Side-chain choices in a nanobody against a Pseudomonas deaminase

The target is a reactive intermediate/imine deaminase from Pseudomonas. The site is a mostly helical surface, bordered by loops, that mixes charged and nonpolar side chains. Every structure and binding effect here is a computer prediction rather than a measurement.

Target sequence: MAGNQTGAIQLISTANAAAPGGHYAQAVVHQGVLYVSGQLPIRADGVHSADQSFEVQAAIALDNLVAILGAAGRSTRDLLKVTVYVAGIEHWPAFDQIYARYLGEHRPARAVVPVPALHHGYLIEIEAMALATG

Starting nanobody: QVQLVESGGGLVQVGGSLRLSCVVSGSKENLLGMGWYRQAPGKRREMVADILFGLIIIYAGSVKGRFTISRDNAKKTSYLQMNNVKPEDTGVYYCRLTVDEQYWGQGTQVTVSS

The predicted pose of the binder on its target:
């Protein structure tokens, strides 16, 4: 019986964002909502950026988010909720400026949460929810 | 509506130079990020140079010091100046524009001959 791909949960995958580093999908869709897994600043070609500035890391993480939204037929205008984890509250002002450039006029719900550490010594990780195409 | 057209590819000798151009048409008001990527035969597409959120320029390690990305906002054009090219620079070069979505050009072939 080959019905697993048409079940209640659709998986989203794109070569234009970092491949999953573990047992998770880049994103899933269920009941009109896209759930995007936490994006670390790893480039789609697998190159790590943990030695780069916070600004570079934030941009790479956001680029991954935009690519995954695109794979689901969506854009940043479809974001509902964005949760951002930063390794150091001192990064909040730089993040806010960069984030605003990506979002333009759109203002989804948001939390920016300082954490003690992130995988591979990264300074930022971003997860999100968005509208999805049914 | 948004279209990216690369040009300037072709055959170039090892150690030579080539300038690629990417013209954006039908674009929105702001150009957030322009970048150049390449794909060699049998390899994944990789970043070559990127202008992150319109401000920060980064390069792949393999091209740093040899390639320069720039843009002309009035012409909505990005440039990739390729100097001192090597055989490993052979591939299809794509420009990418990131605004609220990612847009890609169709690519232009660069072939480095010895």
């Amino acid at each position: 019986m080959a019905g697993n791909q048409t079940g209640a949960i659709q998986l989203i995958s794109t070569a234009n964002a970092a491949a999953p580093g573990g047992h998770y999908a880049q994103a899933v869709v269920h009941q009109g909502v896209l759930y995007v897994s936490g994006q670390l600043p790893i480039r789609a070609d697998g190159v790590h950026s943990a030695d780069q500035s916070f600004e570079v890391q934030a941009a790479i993480a956001l680029d991954n988010l935009v690519a995954i939204l695109g794979a689901a037929g969506r854009s940043t205008r479809d974001l509902l909720k964005v949760t951002v984890y930063v390794a150091g509250i001192e990064h909040w002002p730089a993040f806010d400026q960069i984030y605003a450039r990506y979002l333009g006029e759109h203002r989804p719900a948001r939390a920016v949460v300082p954490v003690p550490a992130l995988h591979h010594g990264y300074l930022i990780e971003i997860e999100a929810m968005a509208l999805a195409t049914g | 509506q948004v279209q990216l057209v690369e040009s300037g590819g072709g055959l170039v000798q090892v150690g030579g130079s080539l300038r690629l151009s990417c013209v954006v048409s039908g674009s929105k008001e702001n150009l957030l990020g322009m970048g150049w990527y390449r794909q060699a035969p049998g390899k994944r597409r990789e970043m070559v140079a990127d202008i992150l959120f319109g401000l920060i320029i980064i390069y792949a390690g393999s091209v740093k010091g040899r390639f320069t990305i720039s843009r002309d906002n009035a012409k909505k054009t990005s440039y990739l100046q390729m100097n001192n090219v090597k055989p490993e620079d052979t591939g299809v070069y794509y420009c990418r524009l990131t605004v609220d979505e990612q847009y890609w050009g169709q690519g232009t072939q660069v072939t480095v001959s010895s």

Numbering is sequential along each chain, with no antibody scheme. Residues belong to the nanobody unless marked as the target's. Each design is compared with the parent, the best so far.

1. Tyrosine in place of Leu52, proline in place of Ile58 and glutamate in place of Asp100 are computed to be neutral. In CDR2, Tyr52 hydrogen-bonds to target Asp63 and Pro58 to target Arg43. In CDR3, Glu100 keeps the backbone hydrogen bond to target Thr76 but loses the salt bridge to target Arg77. Gains and losses may cancel.

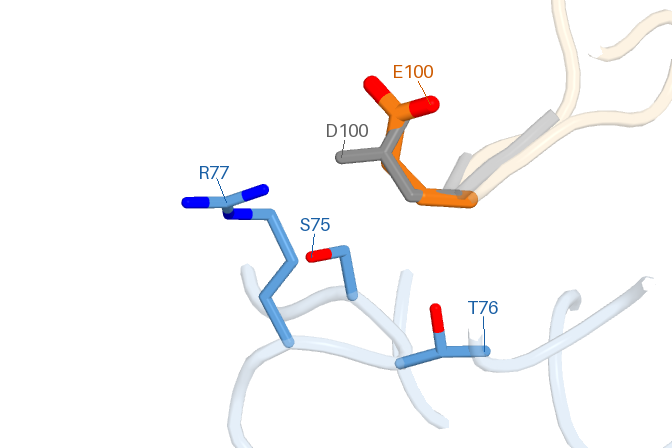
Glutamate (orange) in place of Asp100 (gray), beside target Ser75, Thr76 and Arg77 (blue). Only one of the repeated predictions is pictured each time, with dashes for its possible hydrogen bonds; the text follows the consensus of the predictions, so the two can differ.

2. Phenylalanine in place of Leu32, asparagine in place of Asp100 and aspartate in place of Glu101 are computed to be strongly unfavorable. Leu32, in CDR1, lies against target Arg101 and Tyr102 in the parent, where a ring might crowd. No reliable complex emerges, so the cause stays open.

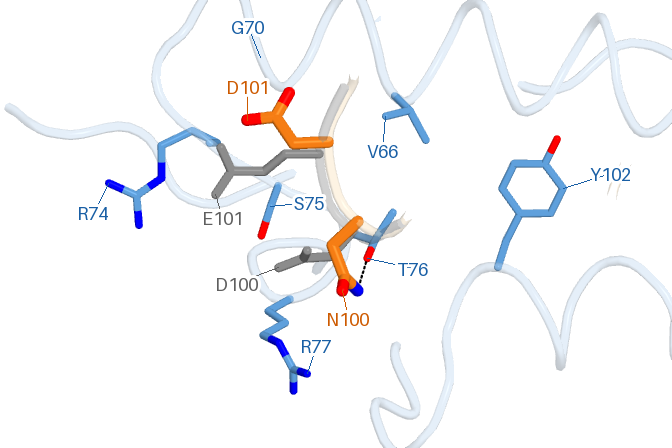
Asn100 and Asp101 near target Ser75, Thr76 and Arg77.

3. With aspartate in place of Lys28, glycine in place of Ile56 and tyrosine in place of Asp100, predicted binding is essentially unchanged. Gly56 gives up contact with target Glu55 and Val56. Tyr100 packs against target Arg77 and Leu103 while keeping the backbone bond, suggesting that this position needs no charge.

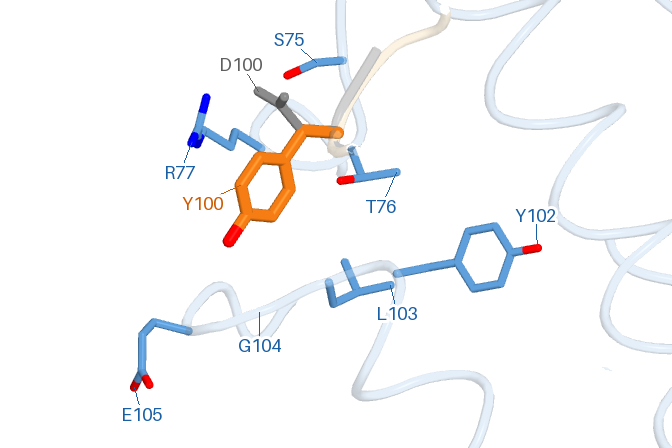
Tyr100 with target Thr76, Arg77 and Leu103.

4. Glutamine in place of Phe53, phenylalanine in place of Leu55 and isoleucine in place of Arg96 are computed to be very unfavorable. They remove a ring lying against target Ala59 and Ile98, and a salt bridge to target Asp63. Without a dependable model, neither loss can be singled out.

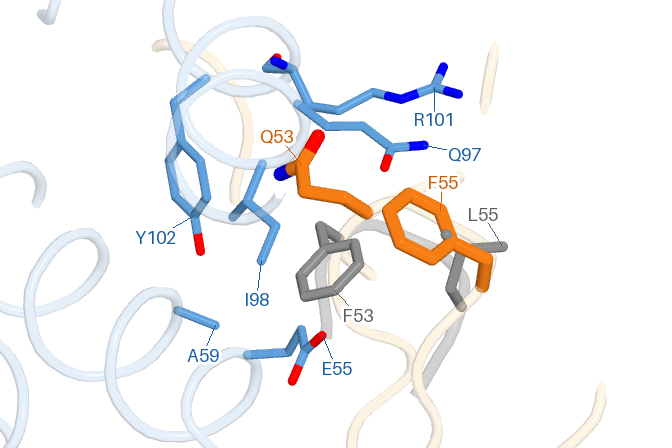
Gln53 and Phe55 near target Ala59, Ile98 and Arg101.

5. Asparagine in place of Gly33, alanine in place of Phe53 and proline in place of Asp100 are computed to be favorable. Asn33 adds a hydrogen bond to target Tyr102, and the small Ala53 fits against target Ile98 and Tyr102. Pro100 keeps the bond to target Thr76 and may stiffen CDR3. This design becomes the parent.

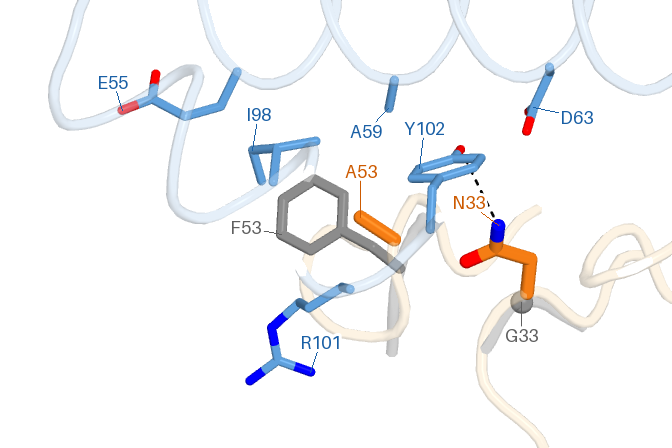
Ala53 and Asn33 with target Ile98, Arg101 and Tyr102.

6. The next design, with isoleucine in place of Glu29, alanine in place of Leu32 and isoleucine in place of Gln102, is computed to be strongly unfavorable. The salt bridge from Glu29 to target Arg77 disappears. Ile102 still touches target Ala67 but cannot make glutamine's hydrogen bond to target Asn16. Either loss may contribute.

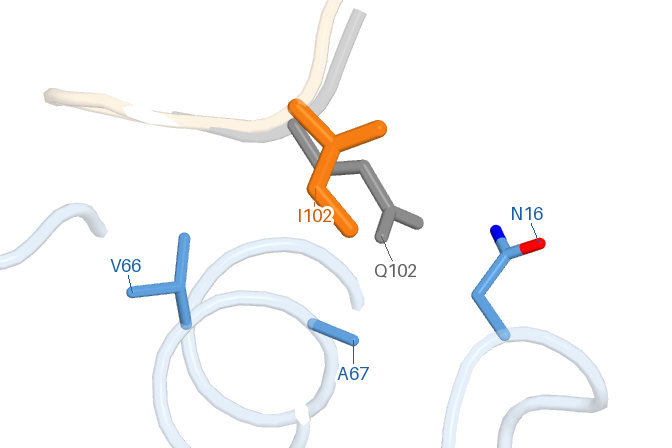
Ile102 with target Asn16, Val66 and Ala67.

7. Alanine in place of Gly54, isoleucine in place of Arg96 and glutamine in place of Pro100 are computed to be highly unfavorable. Gln100 gains hydrogen bonds to target Arg77 and Leu103, but the bonds from Arg96 to target Asp63 and from Gln102 to target Asn16 vanish. New bonds at one position need not improve the whole.

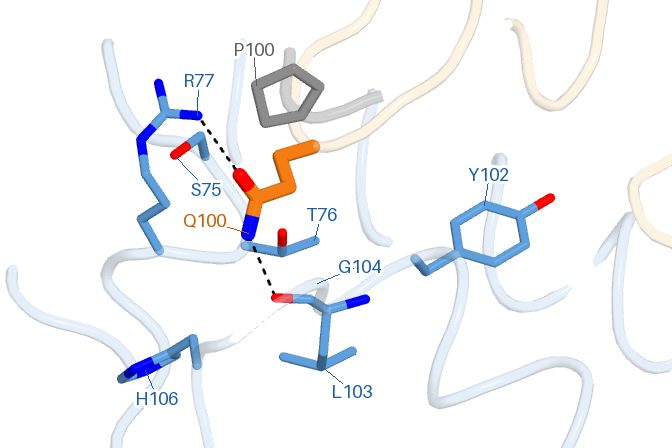
Gln100 with target Thr76, Arg77 and Leu103.

8. For isoleucine in place of Ala53, glutamate in place of Thr98 and serine in place of Gln102, the computed effect is strongly unfavorable. The nanobody cannot be placed with confidence. Thr98 packs against target Asp63 and Val66 in the parent, so glutamate might meet both a like charge and a nonpolar surface.

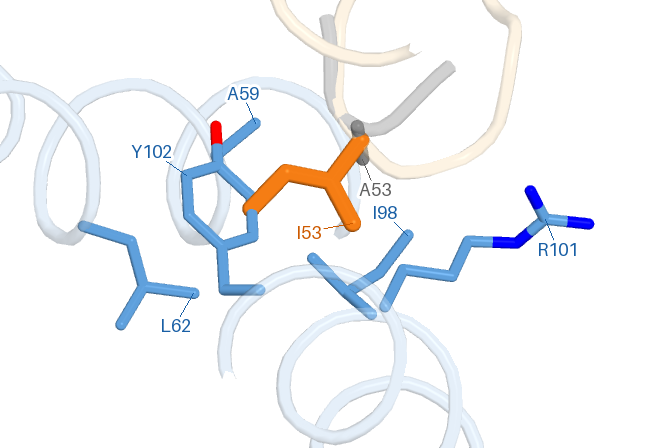
Ile53, overlaid on the parent's pose, near target Ala59, Ile98 and Tyr102.

9. Arginine in place of Val99, alanine in place of Glu101 and isoleucine in place of Gln102 are computed to be very unfavorable. Arg99 hydrogen-bonds to the backbone of target Arg101 and Tyr102, but Pro100 loses its bond to target Thr76 and Ile102 misses target Asn16. CDR3 may be poorly seated.

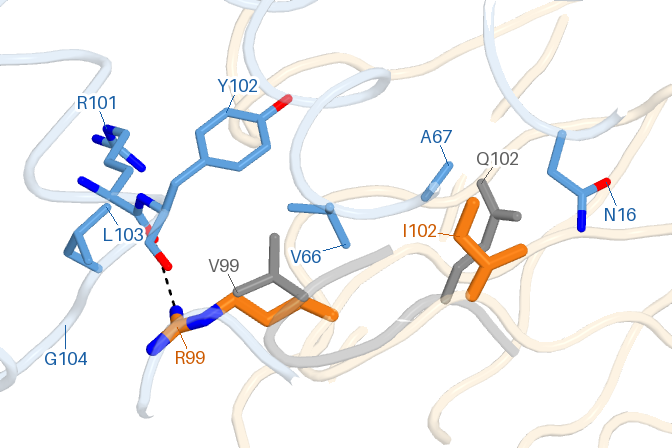
Arg99 and Ile102 with target Asn16, Ala67, Arg101 and Tyr102.

10. Aspartate in place of both Glu29 and Leu52, with leucine in place of Pro100, is computed to be strongly unfavorable. No trustworthy pose results. Leu52 covers target Val56 and Ala59 in the parent, and burying a carboxylate on those nonpolar residues would plausibly be costly.

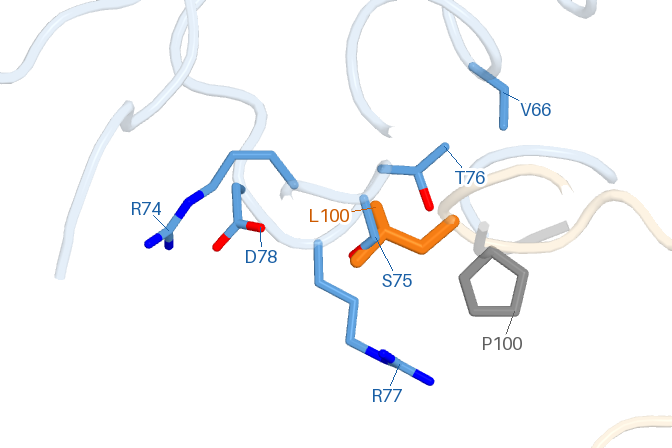
Leu100, overlaid on the parent's pose, near target Ser75, Thr76 and Arg77.

11. Proline in place of Leu32, serine in place of Leu55 and glycine in place of Arg96 are computed to be neutral. The nanobody shifts, Ser55 hydrogen-bonds to target Arg101, and Leu52 reaches target Ile60. The salt bridge to target Asp63 is gone, so it appears dispensable in this setting.

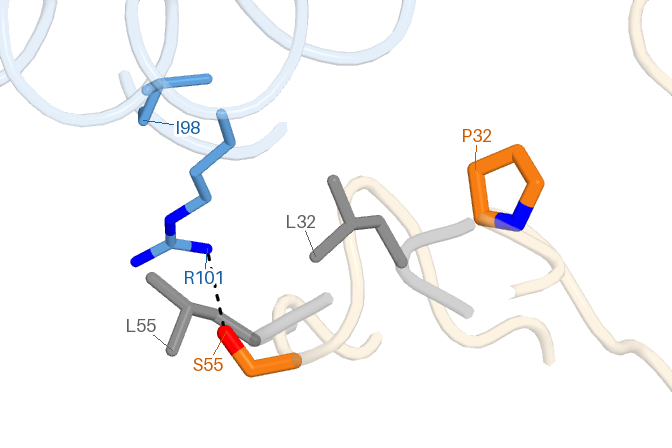
Ser55 and Pro32 with target Ile98 and Arg101.

12. Isoleucine in place of Leu55, valine in place of Thr98 and threonine in place of Pro100 are computed to be unfavorable. Ile55 and Val98 stay against target Arg101 and Val66 respectively, and Thr100 adds a hydrogen bond to target Arg77. Losing proline's rigidity, or the bond from Gln102 to target Asn16, may outweigh that gain.

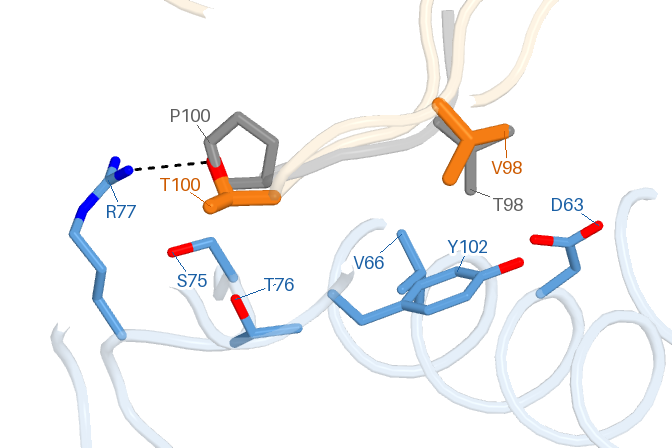
Thr100 and Val98 with target Asp63, Val66, Thr76 and Arg77.

13. Valine in place of Thr98, glycine in place of Val99 and leucine in place of Gln102 are computed to be strongly favorable. Val98 packs against target Asp63 and Val66, and Leu102 against target Asn16 and Ala67, while framework Trp104 now hydrogen-bonds to target Asn16. Glycine may let these nonpolar side chains settle onto the helix. All are carried into the new parent.

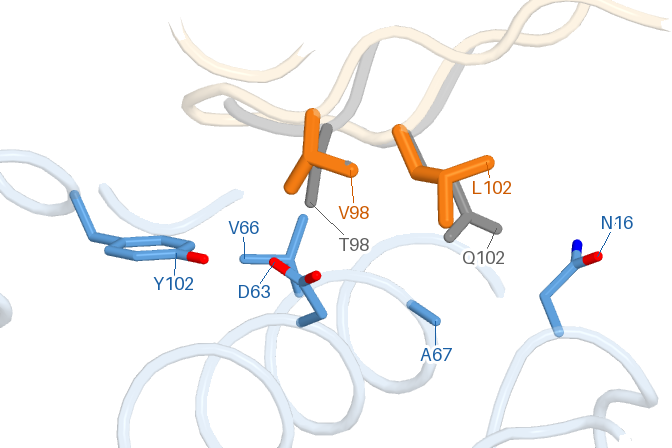
Leu102 and Val98 with target Asn16, Asp63, Val66 and Ala67.

14. With glutamate in place of Leu31, isoleucine in place of Leu55 and alanine in place of Glu101, the design is computed to be favorable. Position 31, previously without a lasting contact, forms a salt bridge with target Arg101, a plausible source of the gain. Ile55 stays against that arginine, and Ala101 only grazes the target. This becomes the parent.

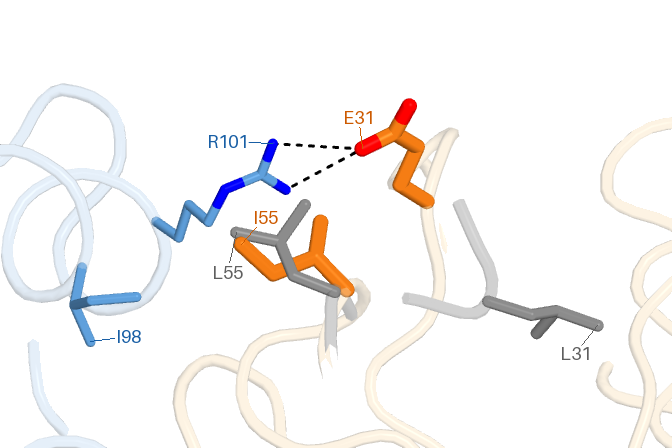
Ile55 and Glu31 with target Ile98 and Arg101.

15. Threonine in place of Asn33, leucine in place of Ala101 and isoleucine in place of Leu102 are computed to be highly unfavorable. Thr33 hydrogen-bonds to target Asp63 instead of target Tyr102, and the salt bridges of Glu31 and Arg96 are lost. Ile102 still touches target Ala67, though its branching near the backbone may fit poorly.

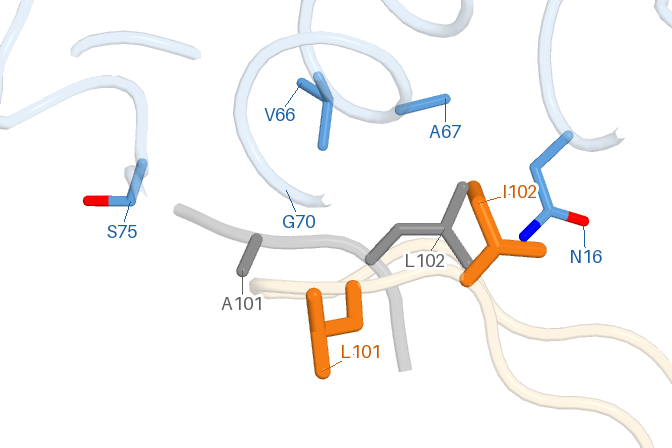
Ile102 and Leu101 with target Val66, Ala67 and Gly70.

16. Threonine in place of Ile56, glycine in place of Arg96 and asparagine in place of Leu102 are computed to be strongly unfavorable. No convincing complex is found. Since design 11 tolerates Gly96, suspicion leans toward the polar replacements, including asparagine where leucine covers target Ala67.

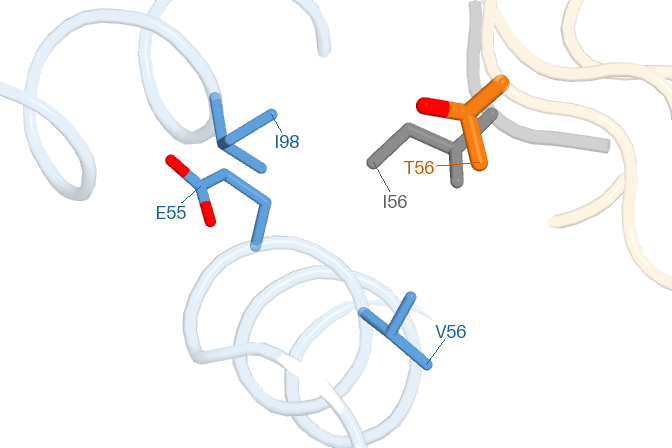
Thr56, overlaid on the parent's pose, near target Glu55, Val56 and Ile98.

The best overall is design 14, which also carries the substitutions of designs 5 and 13. It is computed to be much more favorable than the starting nanobody, with a confidently modelled interface.

Final sequence: QVQLVESGGGLVQVGGSLRLSCVVSGSKENELNMGWYRQAPGKRREMVADILAGIIIIYAGSVKGRFTISRDNAKKTSYLQMNNVKPEDTGVYYCRLVGPALYWGQGTQVTVSS

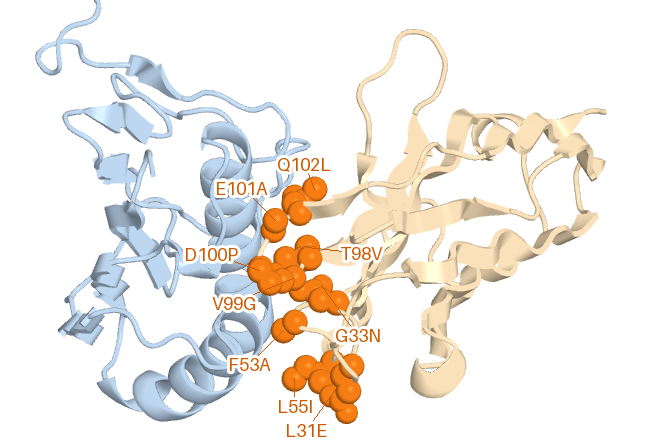
The final complex, with the target pale blue, the nanobody pale orange and side chains that differ from the start as orange spheres.

Because substitutions come in groups, single-position lessons are inferences. The predictions favor nonpolar cover on the target's helices: Leu52 on target Val56, Ala59 and Ile60, a small Ala53 on target Ile98 and Tyr102, Val98 on target Val66, and Leu102 on target Ala67, with glycine at 99. They also favor matched polar partners: Glu31 for target Arg101, Asn33 for target Tyr102, and Pro100 with its backbone bond to target Thr76. Arg96 pairs with target Asp63 but is not always needed. The predictions argue against acidic residues at 52 or 98, isoleucine or short polar side chains at 102, and trading away Pro100 for extra hydrogen bonds.